An arginine on a helix of the target, an anti-sigma factor antagonist from Pseudomonadota, offers a binder both a positive charge and a long aliphatic stem. Leucines and aromatic residues surround it. The binder here is a nanobody, numbered sequentially along its chain, as is the target, rather than by an antibody scheme. Nothing has been assayed: all structures and effects on binding are computed.

Target: MMQVDVRDDAGIVLIEPTGDIDGKTAPDFQDQVLVRVQPGARIVLNLARVPFMSSAGLRSMLLIYREAKSRGAKVVLAQVNKDIRGSMSATGFLSFFVVCDSVQDGMREAGG

Starting nanobody: QVQLVESGGGSVQAGGSLRLSCAASGYISDFDMVGWFRQAPGKEREGVAALFTIVDLTYYADSVKGRFTVSLDNAKNTVYLQMNSLKPEDTALYYCAAEKELGLNPLLPANYDYWGQGTQVTVSA

This is the structural model for those sequences.
Amino acid sequence: MMQVDVRDDAGIVLIEPTGDIDGKTAPDFQDQVLVRVQPGARIVLNLARVPFMSSAGLRSMLLIYREAKSRGAKVVLAQVNKDIRGSMSATGFLSFFVVCDSVQDGMREAGG
Amino acid sequence: QVQLVESGGGSVQAGGSLRLSCAASGYISDFDMVGWFRQAPGKEREGVAALFTIVDLTYYADSVKGRFTVSLDNAKNTVYLQMNSLKPEDTALYYCAAEKELGLNPLLPANYDYWGQGTQVTVSA
Repeated sequence: MMQVDVRDDAGIVLIEPTGDIDGKTAPDFQDQVLVRVQPGARIVLNLARVPFMSSAGLRSMLLIYREAKSRGAKVVLAQVNKDIRGSMSATGFLSFFVVCDSVQDGMREAGG
Repeated sequence: QVQLVESGGGSVQAGGSLRLSCAASGYISDFDMVGWFRQAPGKEREGVAALFTIVDLTYYADSVKGRFTVSLDNAKNTVYLQMNSLKPEDTALYYCAAEKELGLNPLLPANYDYWGQGTQVTVSA
């Protein structure tokens, strides 16, 4: 089971999924993020509560990146664990995103 | 059922160039990965070049880096492999392959379910 919490904070959308992002959960995760990827949107995606991301989850991240680039939106990642970071690095995805160690840093980055 | 058809193979002298094409009967964009593979007589099929269709990200075997370029033309529904500075050791049957699921190793043949029949490339010394 995966939950996605969303709140607006000072013009920045904070999106906080909880749980694994795999073949069963990735479609819902993807849809909930993409609905917020509006022209010029500023988004922090906090992955602190995501222990595992499968190839389906990584695919969702690519679609999110592509849509954000297309619409001039900015998606900053925060608190990406070592295993997920390793998978993103191995595929070359990591360079597509700004990755911050804290939500606070992510909020500053998305706002700037 | 998607069919993949390669073309553009042939004979060329070392140092020459060829461009391979892979046409699909369905949409190439329906696949997450597309790759080029090759098999020389008596050898195992090996990955040459691959790309993700979602983003601009490409992968190359070390033996072809700097010489080969894989690209996708969505408007023509075609994947290309530009092969420059060809060497005799590039001689092989070249296959286009595609896969609906994104994999972490796009140069691994086992990750691909859809295959063309192949086009021969022969490079003379």

Each design mutates the template, the best nanobody so far. Mutations always refer to the binder.

The first design combines F52S and T53L in CDR2, where F52 rests against target F93 and T53 grazes target R66. Binding is predicted to deteriorate sharply, and no reliable pose emerges. Either mutation could have disturbed the loop, and the template is unchanged.

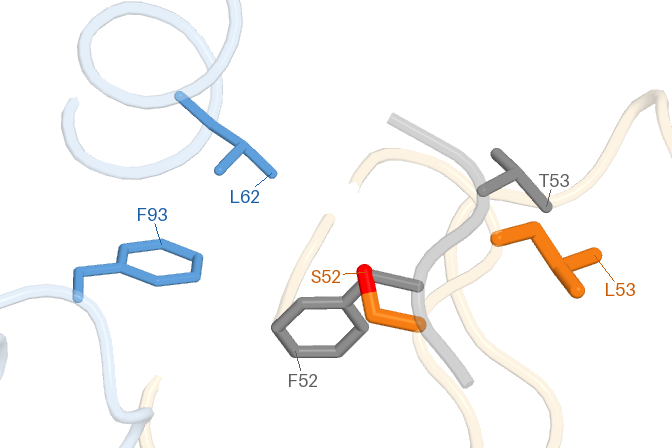
F52S and T53L near target L62 and F93, with old side chains gray, new ones orange and target residues blue. Dashes in these pictures mark polar contacts in a single prediction; the discussion ignores those that don't recur across predictions.

I54Y replaces a CDR2 isoleucine that lies against target R59, L62, L63 and R66, with a backbone hydrogen bond to R66. The mutation strongly disfavors predicted binding. The complex cannot be placed with confidence, perhaps because a rigid ring is too large for this space.

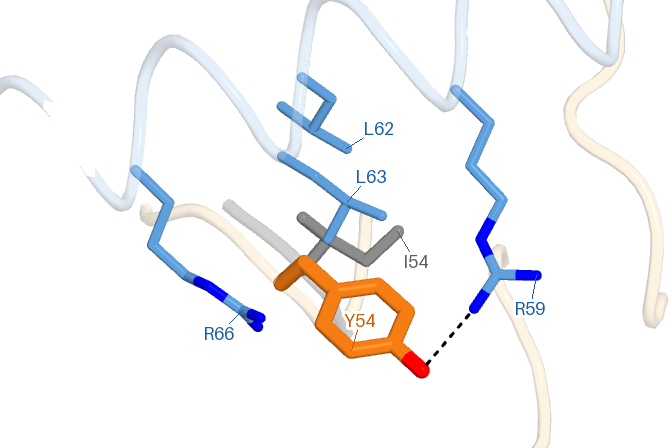
I54Y among target R59, L62, L63 and R66.

In CDR3, L102I alters a leucine that contacts target R59 and F93. The computed affinity is conserved, and the template stays. Isoleucine keeps both partners and adds L62, while binder L104 reaches target S87, but binder I54 loses its packing on R59 and R66. Gains and losses may cancel.

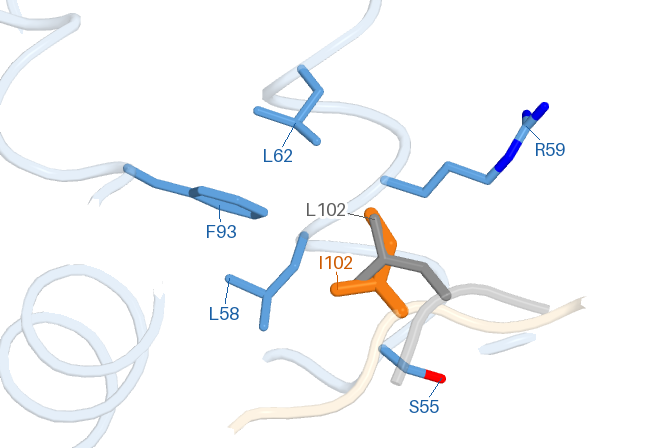
L102I with target S55, L58, R59, L62 and F93.

L102M changes the same leucine, together with N105D at a position lacking steady target contact. Predicted binding is judged better, and this design becomes the template. M102 retains R59 and F93, adds target S55 and L58, and forms a backbone hydrogen bond to S55. Binder L104 also meets S55, although I54 stops packing on R66. Flexible methionine may fit this surface more closely, but its effect cannot be separated from that of D105, which still has no regular partner.

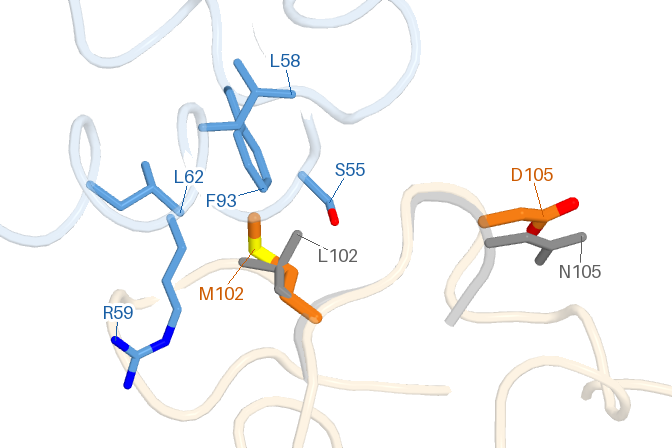
L102M and N105D, shown with target S55, L58, R59, L62 and F93.

D32Y and L57A come together. D32 in CDR1 forms a salt bridge with target R59, and L57 in CDR2 leans on target F93 and F96. Modelled recognition is far poorer, with no dependable pose. Removing the charge or trimming the hydrophobic side chain could each account for this.

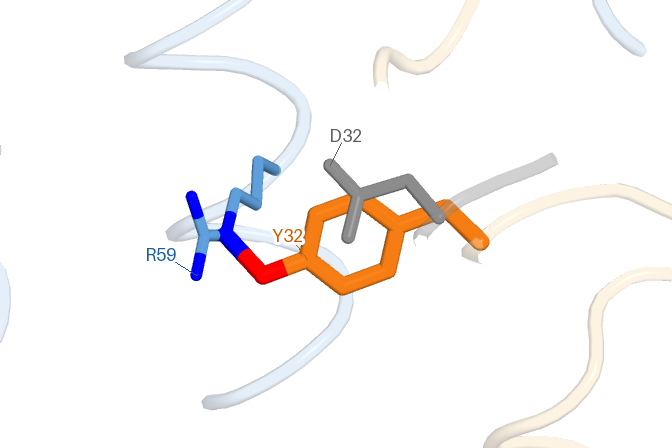
D32Y beside target R59.

F52N puts a small amide in place of the ring that rests on target F93. Predicted binding improves, and the mutation is carried forward. N52 only brushes target L62 and F93, and binder Y59 loses its packing on target T91. These contacts do not explain the gain, but the ring is evidently dispensable, so its loss alone is unlikely to explain the result of F52S with T53L.

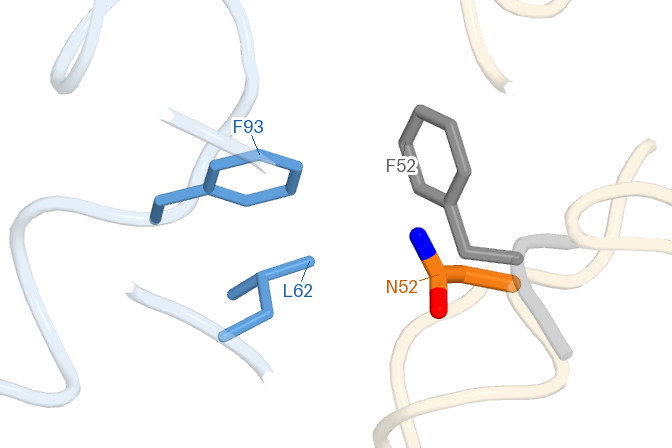
F52N near target L62 and F93.

L107F enlarges a CDR3 residue that makes no lasting contact with the target. It favors binding in the model and joins the template. F107 makes no such contact either, so any benefit is presumably indirect, perhaps through support of the loop.

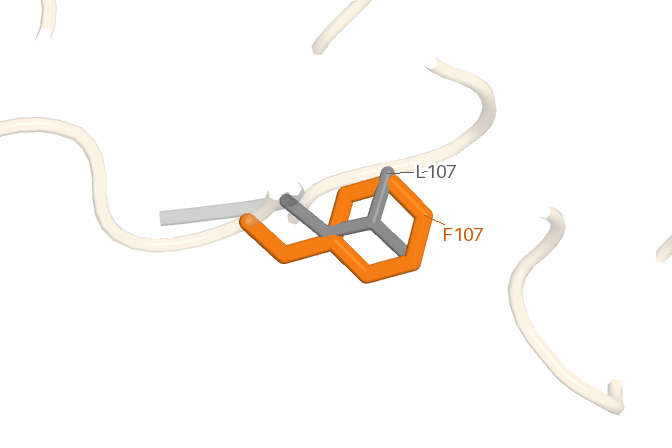
L107F, with no target residue close enough to draw.

K100L removes a positive charge from another CDR3 position without a steady target partner. The predicted affinity is essentially unchanged, and the lysine stays. L100 likewise remains out of contact, although binder I54 regains its packing on target R66. This position seems to contribute little to recognition.

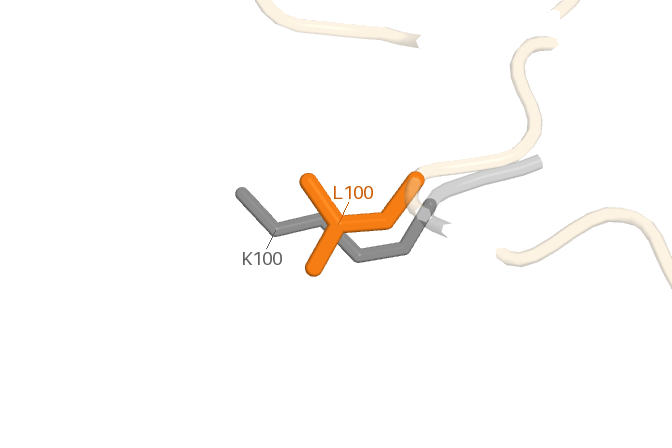
K100L, with no target residue near enough to show.

G103S adds a side chain to a CDR3 glycine that skims target S55. Computed binding is judged equivalent, so the template is retained. The serine touches S55 just as lightly, while binder I54 exchanges target L63 for R66. There appears to be room for a small side chain.

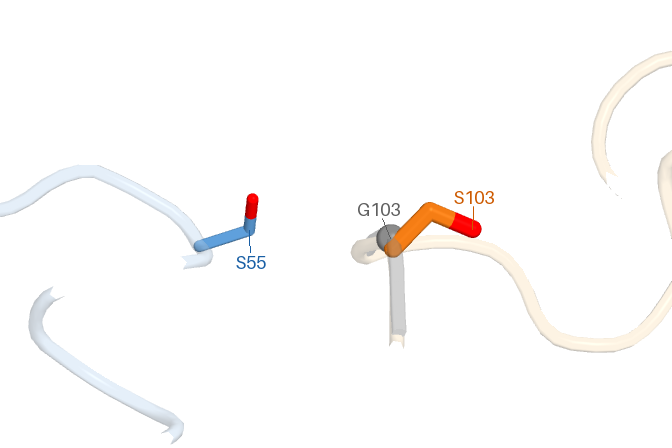
G103S beside target S55.

I54F returns to the isoleucine, which now packs on target R59, L62 and L63 and hydrogen bonds to R66 through its backbone. Predicted recognition is much poorer. The ring contacts L62, L63 and R66, and binder M102 gains L62, but the R59 contact and the hydrogen bond disappear. As with tyrosine, aromatic bulk probably prevents the loop from seating closely.

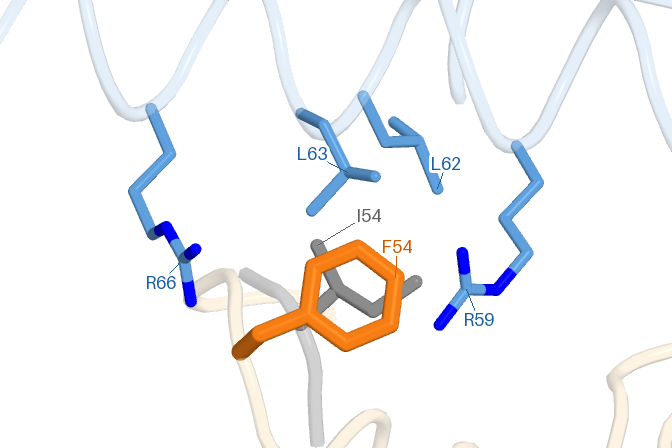
I54F among target R59, L62, L63 and R66.

L104R introduces a charge at a CDR3 leucine lying against target S55. Modelled binding deteriorates severely, and no convincing pose is found. A long, charged side chain may be hard to accommodate where a compact, nonpolar one sat.

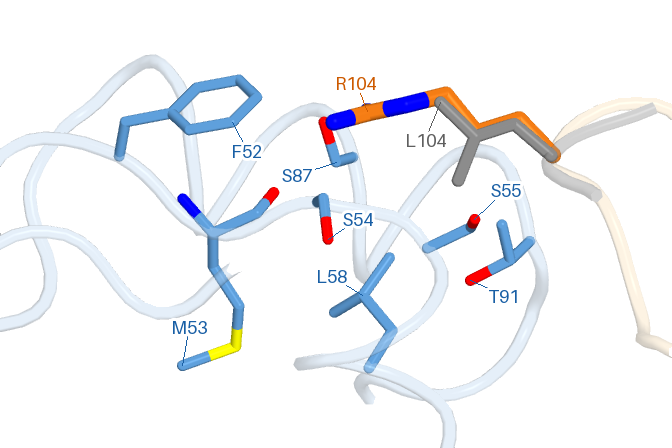
L104R laid onto the earlier design's pose, with target F52, M53, S54, S55, L58, S87 and T91.

T53D and L104N make both the threonine grazing target R66 and the leucine on target S55 more polar. The pair disfavors predicted binding and is discarded. D53 still only grazes R66, and N104 sits loosely by S55 and T91. Binder M102 gains target L62, while I54 loses L63. Weaker packing at position 104 would agree with the arginine result, though D53 may share responsibility.

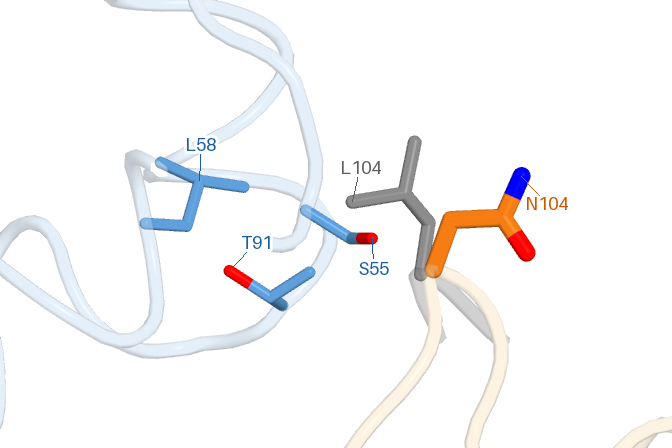
L104N with target S55, L58 and T91.

V55F enlarges the CDR2 valine nestled among target L62, Y65 and F96. The expected affinity is heavily compromised, and the pose becomes uncertain. Although the surroundings are hydrophobic, a space that suits valine probably cannot hold a phenyl ring.

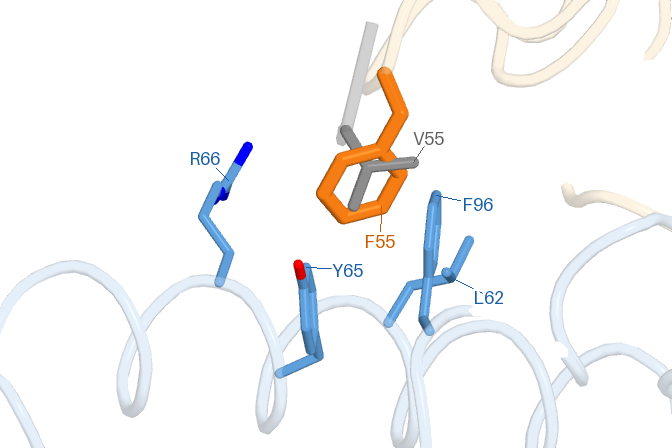
V55F among target L62, Y65, R66 and F96.

D32F, on its own, replaces the aspartate paired with target R59. Predicted binding is judged far worse. F32 packs on R59, L62 and F93 but cannot form the salt bridge. Elsewhere in the binder, M102 trades target R59 for packing on S55 and T91, L104 leaves S55, and I54 regains R66. The added hydrophobic contact apparently cannot replace the charge pair.

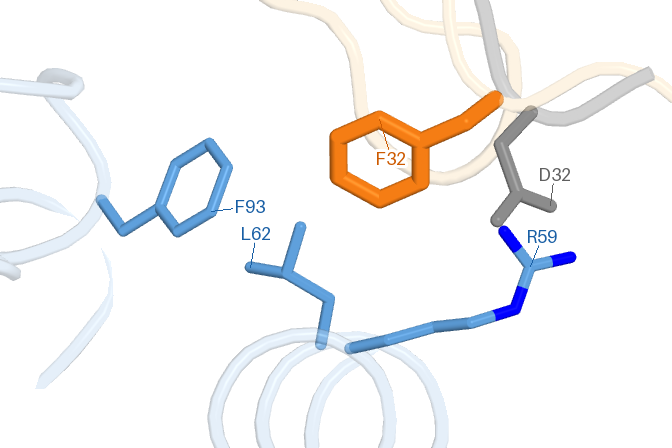
D32F with target R59, L62 and F93.

D32Q and I54E alter both that aspartate and the isoleucine beside target R59, L62 and L63. Recognition is predicted to be much poorer, with no trustworthy pose. Glutamine lacks the negative charge, and glutamate brings one up against leucines. Either could be costly.

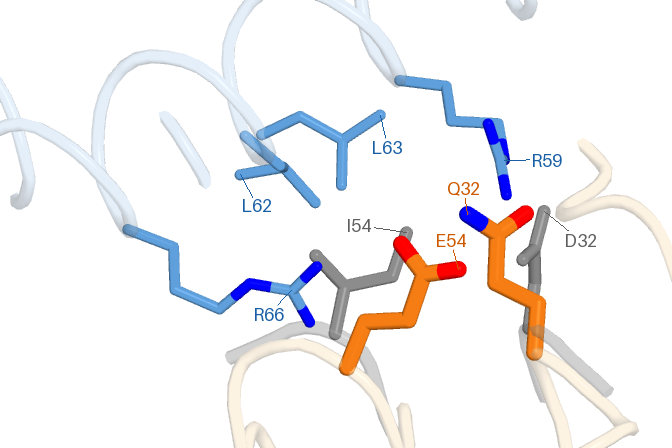
I54E and D32Q laid onto the earlier design's pose, with target R59, L62, L63 and R66.

T58P changes a CDR2 threonine with no steady target contact, and is combined with G103S at the glycine skimming target S55. Predicted binding improves, and both mutations are kept. P58 has no regular partner, and S103 still touches S55 only lightly. Because G103S alone was neutral in the same template, the gain probably depends on the proline, alone or with the serine. The contacts offer no explanation, though proline may stiffen the backbone.

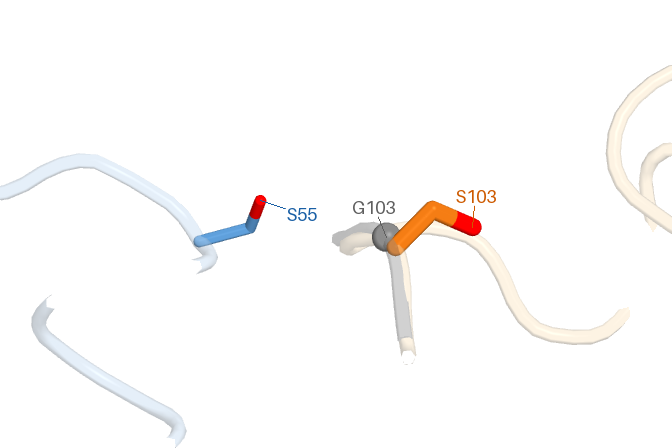
G103S next to target S55.

This design is the best overall. It carries F52N, T58P, L102M, G103S, N105D and L107F, has a confidently modelled interface, and is predicted to bind far better than the starting nanobody.

Final nanobody: QVQLVESGGGSVQAGGSLRLSCAASGYISDFDMVGWFRQAPGKEREGVAALNTIVDLPYYADSVKGRFTVSLDNAKNTVYLQMNSLKPEDTALYYCAAEKEMSLDPFLPANYDYWGQGTQVTVSA

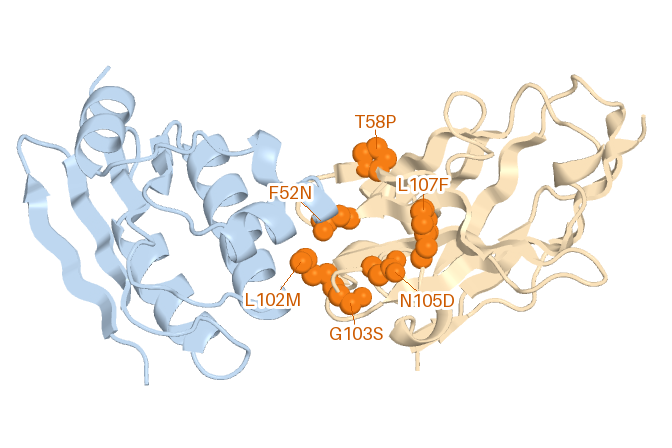
The whole final complex, with the target pale blue, the binder pale orange and side chains that differ from the start as orange spheres.

Against this target, the predictions favor a charge pair surrounded by well-fitted aliphatic side chains. Binder D32 supplies the negative partner for target R59. Binder I54 lies against target L62, L63 and R66, with its backbone hydrogen bond to R66, and V55 fits among target L62, Y65 and F96. Binder L57 covers target G92, F93 and F96, while Y59 hydrogen bonds to the backbone of target T91. In CDR3, a flexible hydrophobic M102 spans target L58, R59 and F93, and L104 rests on target S55 and T91.

The predictions argue against aromatic rings at binder positions 32, 54 and 55, against losing the charge at 32, and against arginine, and possibly other polar residues, at 104. They favor leaving those contacts intact and refining their surroundings, as with asparagine at 52, phenylalanine at 107 and probably proline at 58.